The target was the Bsr5172 protein of Bradyrhizobium, or possibly one domain of it, with the sequence: MKPFQRLSHGDERTVVLQLKQSDTAELFDLLKYVGEHFTECADEYLRSGEHEMRTESTNLAAIAARHWLEINHQLIFKRPSGLKLPP

The starting design was a 77-residue minibinder with the sequence: SSPEEAAAKERAYQARERQFEYYESTPEPSEEEKARYQAEVDAALDEFFRVSGEYSPELQEAIKEGYRFFAGFLAAA

Folding the sequences together gives this model.
């Protein structure tokens, strides 16, 4: 599996989603699971000298962390222009 | 939102900022200090959730658990 790369030239168009709070909580739980899982994998790969797999695992955990932070910030601290949250 | 809700939101934001600044400035954070900063974030979030009244208990817990796991990870570079 190729190492995950940070998207620096990604499509700048946005998508707006409306999610129930229960679905958002499930998504946060999934992101936490992904972050935990691949952090543990990266630690094991580092100990075993599997550097390519360690890098891939670290990248996957970082993606989970970034999405969690972005969604959490939007949910609690700011609202993007044009986004409407359910009542 | 009410002025009270806005103030509680600001206090939660500042608690989170202090937590991230601690991780950014502390290469080898202690478990005691990590727990102290997390407790401040938890308390500020709980006050914000109480004043807001708009967040389910399930989502509140997921948010706090996310801070426990991700804050140190994201702040460490």
């Amino acid at each position: 599996m190729k190492p995950f790369q940070r998207l620096s030239h990604g499509d700048e168009r946005t998508v707006v989603l409306q999610l129930k709070q229960s679905d958002t909580a499930e998504l946060f739980d999934l992101l936490k699971y992904v972050g935990e899982h691949f952090t543990e994998c990266a630690d094991e790969y580092l100990r075993s000298g599997e550097h390519e797999m360690r890098t891939e695992s670290t990248n996957l955990a970082a993606i989970a962390a970034r999405h969690w932070l972005e969604i959490n910030h939007q949910l609690i601290f700011k609202r993007p222009s044009g986004l409407k949250l359910p009542p | 939102s009410s002025p009270e809700e806005a103030a509680a939101k600001e206090r939660a934001y500042q608690a989170r900022e202090r937590q991230f600044e601690y991780y950014e400035s502390t290469p080898e954070p202690s478990e005691e200090e990590k727990a102290r900063y997390q407790a401040e974030v938890d308390a500020a979030l709980d006050e914000f959730f109480r004043v807001s009244g708009e967040y389910s208990p399930e989502l509140q817990e997921a948010i706090k658990e996310g801070y426990r796991f991700f804050a140190g990870f994201l702040a460490a570079a």

The site was largely helical and hydrophobic. Binder helix 3 lay against target F28, K32, A65 and W68, the preceding loop hydrogen-bonded to target Q21, and helix 1 reached target H73 and F77. Nothing was measured, as all structures were computed and all binding outcomes inferred from them. Each mutant was built on and compared with the best design so far, the incumbent. Residues not marked as the target's belong to the binder.

L59M/Y67L was predicted to impair binding and was discarded. L59 had nestled among target Q21, T24, A25, F28 and L75, of which methionine kept only F28, and nearby S56 lost its hydrogen bonds to target Q21. L67 still met target W68 but lacked tyrosine's hydrogen bond to target N72. Either mutation could have been responsible.

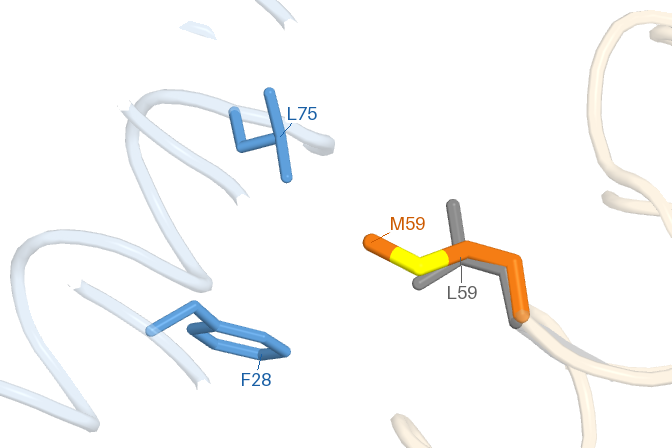
L59M beside target F28 and L75, with the old binder overlaid on the new pose, the old side chain gray, the new one orange and target residues blue. In every panel, a dashed line is a polar contact in that particular model; the description keeps to bonds found in a majority of the models.

With A12L/Y55F, predicted affinity increased, and this mutant became the incumbent. Alanine had touched only target F77, whereas L12 also reached target I76. F55 stayed against target L75 but gave up tyrosine's hydrogen bond to that residue's backbone. The added nonpolar contact may have outweighed this loss.

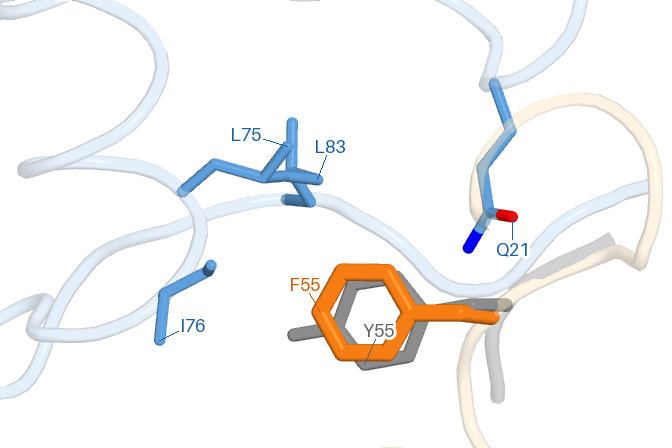
Y55F among target Q21, L75, I76 and L83.

E17Q/A75P was predicted to be beneficial, and both mutations were carried forward. Neither position 17 in helix 1 nor position 75 in the C-terminal loop held a steady target contact before or after, and L74 parted from target W68. The contacts did not explain the gain.

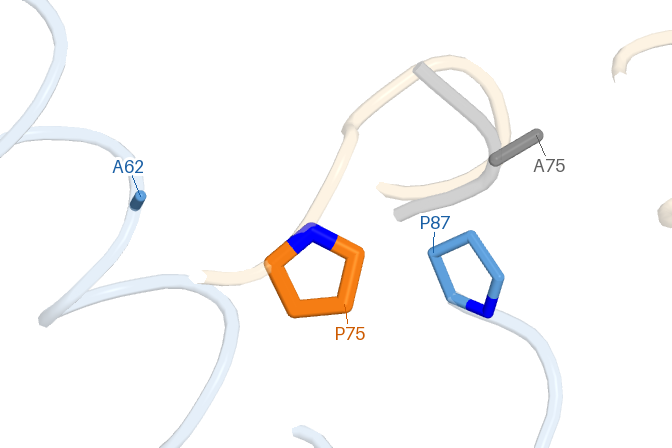
A75P near target A62 and P87, with the old binder overlaid on the new pose.

Y13F/P75I left predicted affinity about the same, so the incumbent stood. In helix 1, phenylalanine met target F77 as tyrosine had, suggesting that the hydroxyl was dispensable. I75 made new contacts with target L69 and L83, without evident net benefit.

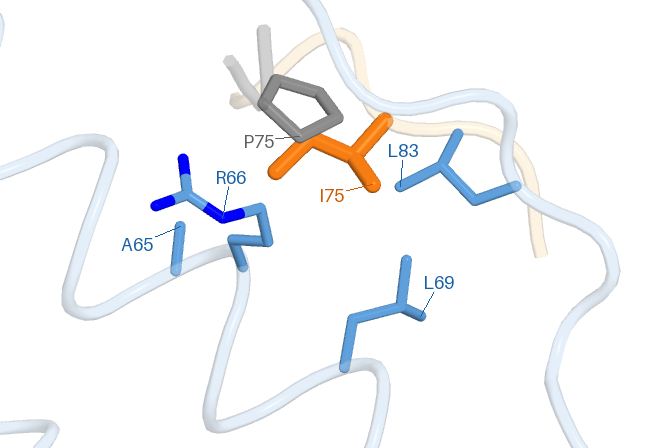
P75I near target A65, R66, L69 and L83, with the old binder overlaid on the new pose.

For G66L/A71P, predicted affinity decreased sharply, and neither mutation was kept. G66 in helix 3 had only grazed target W68; leucine pressed against target W68 and N72, while Y67 lost target W68 and F70 lost target K32 and A64. Position 71 had no steady contact in either form. Leucine may have crowded the interface, and proline, lacking an amide hydrogen, may have distorted the helix.

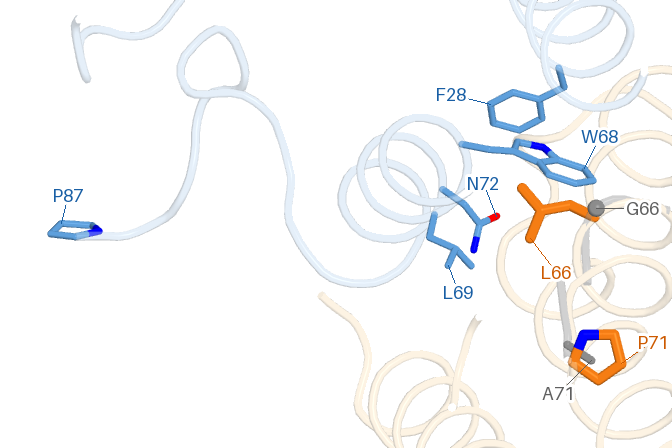
G66L and A71P with target F28, W68, L69, N72 and P87.

I63N/F70I, both in helix 3, was predicted to impair binding severely and was rejected. N63 kept target F28 but exchanged contact with target L75 for a hydrogen bond to target N72. The F70 ring had spanned target K32, A64, A65 and W68, whereas isoleucine met target A65, W68 and L69 in a shifted pose. Removing hydrophobic bulk at these positions probably unseated the helix.

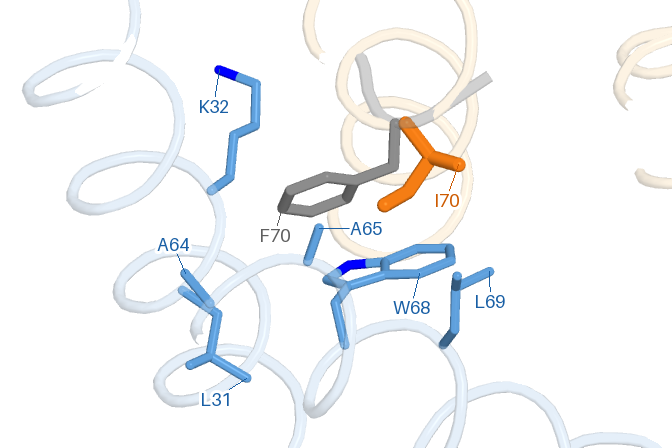
F70I among target L31, K32, A64, A65, W68 and L69.

F20M/F70Q was predicted to be strongly deleterious, leaving the incumbent in place. Position 20 in helix 1 had no steady contact before or after. Q70 reached only target A65 and L69, the pose shifted, and E54 and S56 lost their hydrogen bonds to target Q21. Despite new backbone hydrogen bonds elsewhere, a polar amide seemed a poor substitute for the ring.

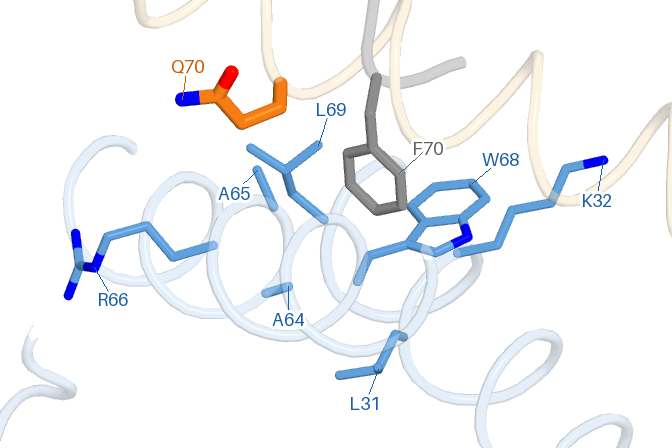
F70Q with target residues including K32, A64, A65, W68 and L69.

E58L/G66L brought a large decrease in predicted affinity and was set aside. In helix 3, L58 retained glutamate's contact with target A25 but not with target S22. L66 lodged against target F28, K32 and W68, and F70 again lost target K32. The recurrence suggested that bulk at position 66 disturbed its neighbour's fit.

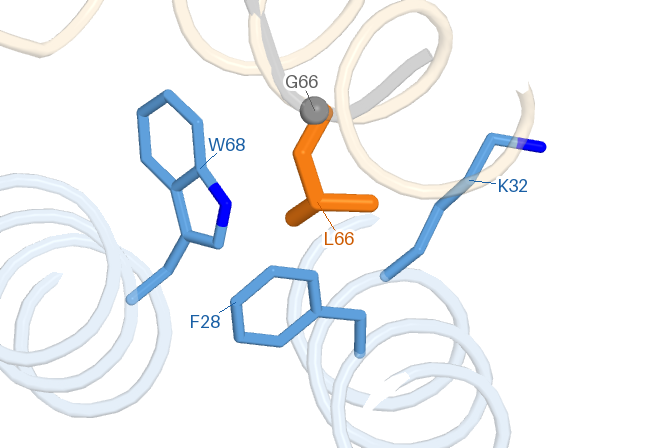
G66L beside target F28, K32 and W68.

R16A/F20L was predicted to be neutral and was not adopted. Although both helix 1 positions had touched the target in the starting design, neither did so steadily in the incumbent or the mutant, which probably explained their tolerance of smaller side chains.

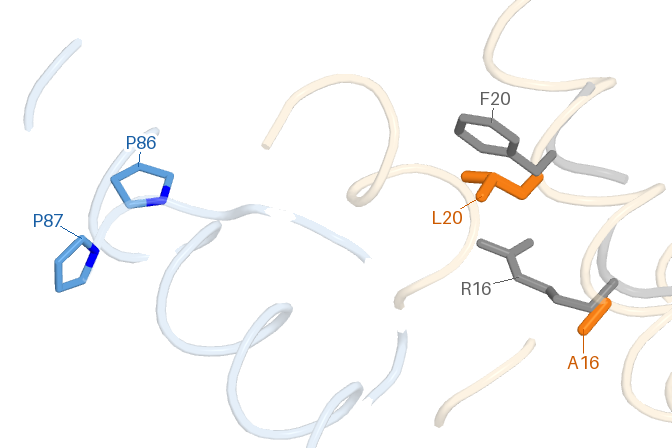
R16A and F20L with target P86 and P87.

With K9A/Y67L, predicted affinity was essentially unchanged, and the incumbent was retained. A9 in helix 1 still touched target F77 but lost lysine's hydrogen bond to the target I76 backbone. L67 kept target W68 without the bond to target N72. Neither hydrogen bond appeared essential.

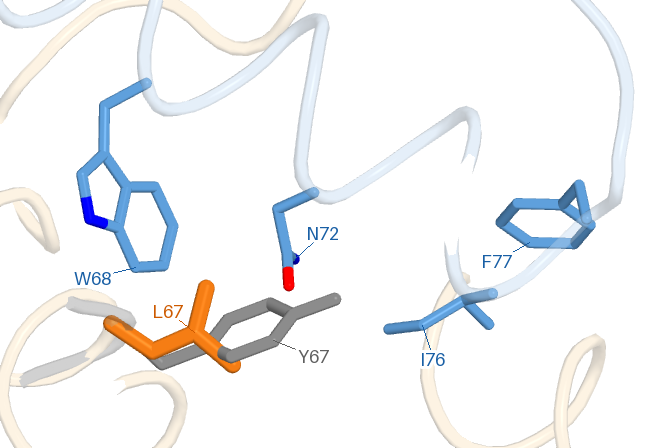
Y67L beside target W68, N72, I76 and F77.

K9E/F69L was predicted to be deleterious and was dropped. E9 lost the bond to target I76, while L12 and Y13 came away from target F77. In helix 3, L69 preserved the ring's contacts with target K32, G35 and E36, although F70 traded target K32 for G35. The cost may have lain in these neighbouring rearrangements, but could not be assigned to one mutation.

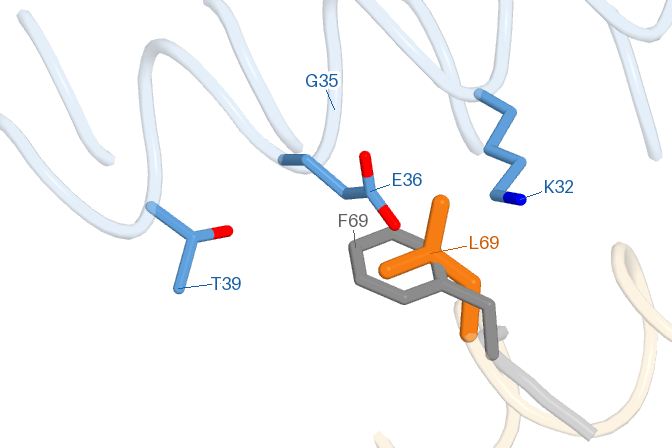
F69L near target K32, G35, E36 and T39.

L12F/F55L was predicted to impair binding greatly, so the incumbent remained. L12 had rested on target I76 and F77, but the larger phenylalanine found no steady contact. In the loop, F55 had lain against target L75, whereas leucine merely brushed target Q21 and L75. Shape apparently mattered as well as hydrophobicity.

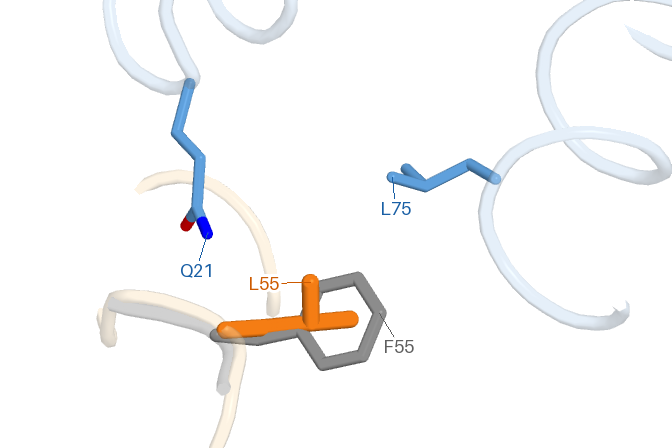
F55L beside target Q21 and L75.

F20R/Y67L was predicted to improve binding and became the incumbent. Unlike F20, arginine lightly touched target L83. L67 again kept target W68 without bonding to target N72, and F70 extended its contacts to target G35 and L69. Arginine may have suited a largely unengaged position better than an aromatic ring. Y67L had now accompanied a loss, no change and a gain, so the outcome seemed to depend on the surrounding sequence.

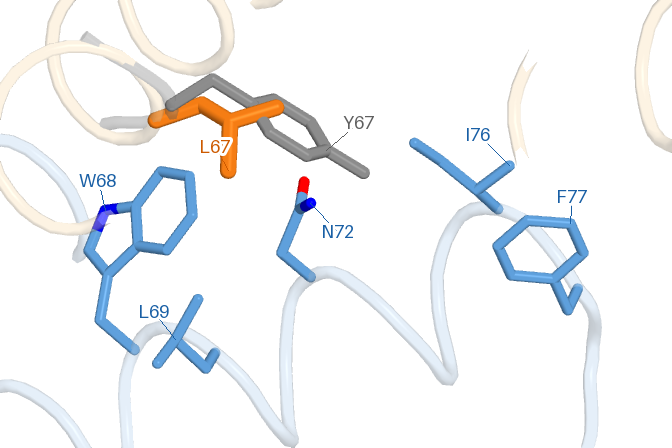
Y67L among target W68, L69, N72, I76 and F77.

For L59Q/G66T, predicted affinity decreased steeply, and the mutant was discarded. It could not be placed reliably on the target, so its contacts were unknown. Plausibly, glutamine was too polar for leucine's niche by target F28 and L75, or threonine too bulky where glycine had skimmed target K32 and W68.

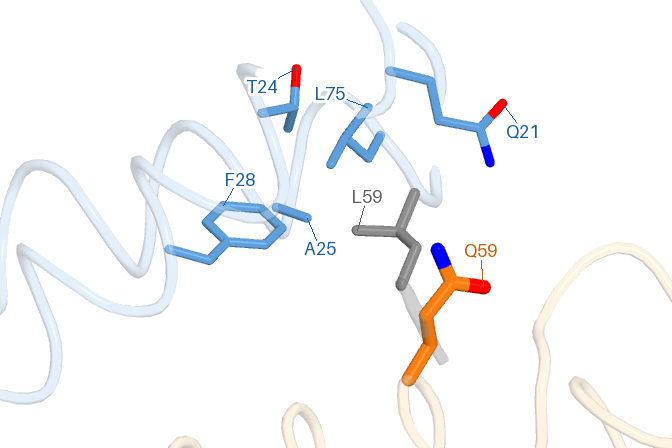
L59Q with target Q21, T24, A25, F28 and L75.

R16V/E58W was predicted to impair binding and was not kept. V16 lost arginine's glancing contact with target L69. W58 covered target S22, A25 and E26, of which glutamate had met only A25. However, K9 lost its bond to target I76, F70 lost target G35, and P75 left target L83, which it had by then come to touch. These losses may have outweighed the indole's wider coverage.

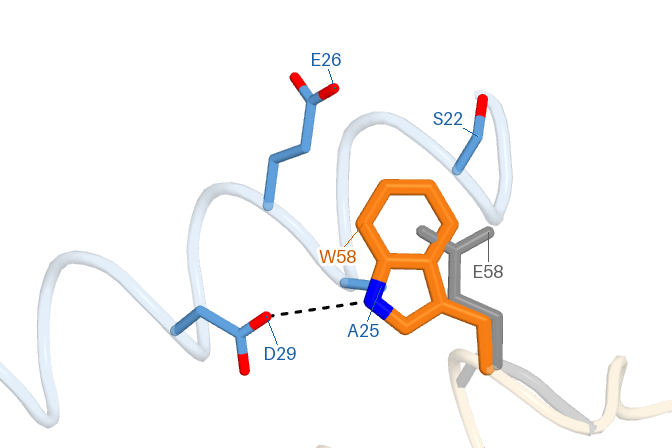
E58W near target S22, A25, E26 and D29.

K9R/G66K was predicted to be highly deleterious and was rejected. No dependable binding mode emerged for comparison. Since arginine preserved the charge of K9, which had met target I76 and F77, the likelier cause was a long, charged side chain replacing glycine beside target K32 and W68.

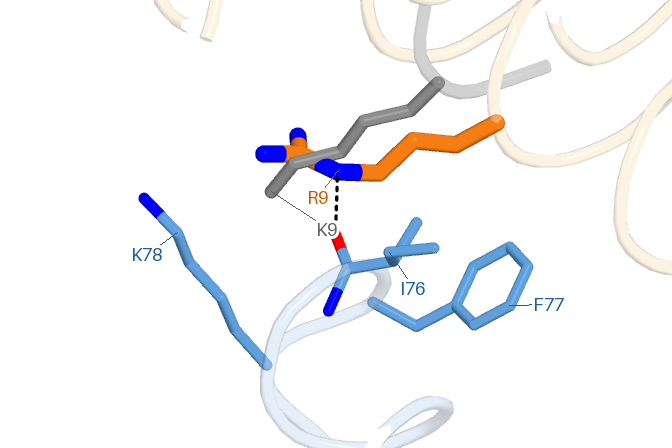
K9R with target I76, F77 and K78.

With L12M/F70W, predicted affinity decreased greatly, and the incumbent stood. M12 added target F77 to leucine's contact with target I76. W70 kept target G35, A64, A65 and W68 but lost target L31, K32 and L69, and the C-terminal loop lost target A62, L83 and P86. Tryptophan was perhaps too large for the space phenylalanine had filled.

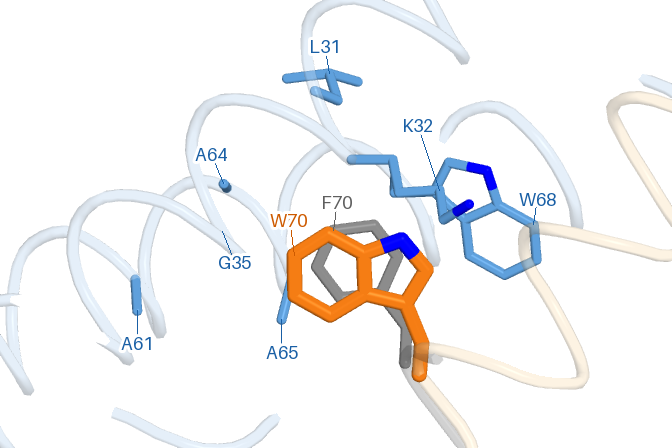
F70W with target residues including L31, K32, G35, A65 and W68.

G66A/F69Y was predicted to impair binding severely and was not adopted. Alanine bore against target W68, which glycine had only grazed. Y69 kept the ring's contacts and added hydrogen bonds to target T39 and the backbone of target G35 and E36. Yet F70 lost target G35 and L69, and P75 lost target L83. Even a methyl group at position 66 may have been too much, although tyrosine could also have contributed.

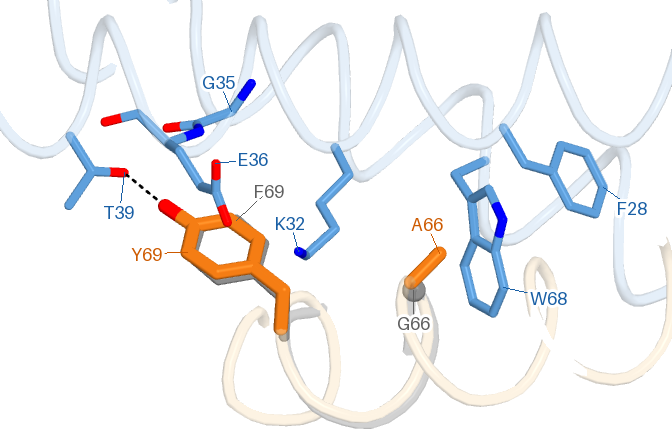
F69Y and G66A with target F28, K32, G35, E36, T39 and W68.

The best design overall carried A12L/E17Q/F20R/Y55F/Y67L/A75P and had the sequence: SSPEEAAAKERLYQARQRQREYYESTPEPSEEEKARYQAEVDAALDEFFRVSGEFSPELQEAIKEGLRFFAGFLPAA

Its predicted affinity was far above that of the starting design, and its interface was modelled with confidence. The C-terminal loop now engaged a target loop, with P75 against target L83 and L85, and A76 touching target P86 and hydrogen-bonding backbone to backbone with target K84.

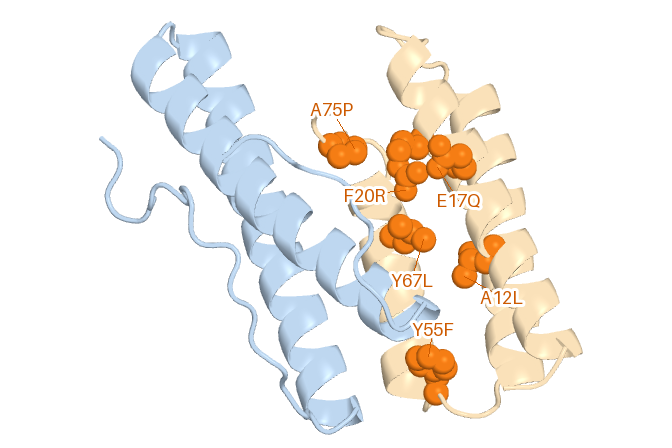
The final complex, with the target pale blue, the binder pale orange and side chains that differ from the start as orange spheres.

Because mutations came in pairs, preferences at single positions remained inferences. The predictions favoured a closely fitting, hydrophobic helix 3, with leucine at 59 by target F28 and L75, phenylalanine at 70 among target L31, K32, A65 and W68, and glycine at 66, every replacement of which accompanied a large predicted loss. I63, L67 and F69 completed this face, and position 67 did not need its hydrogen bond. On the flanks, the predictions favoured leucine at 12 against target I76, phenylalanine at 55 against target L75, and intact hydrogen bonds from E54 and S56 to target Q21, while positions 16 and 20 allowed more variety. They disfavoured any side chain at 66, methionine or glutamine at 59, smaller, polar or larger residues at 70, and new contacts gained at the expense of the fit around F70.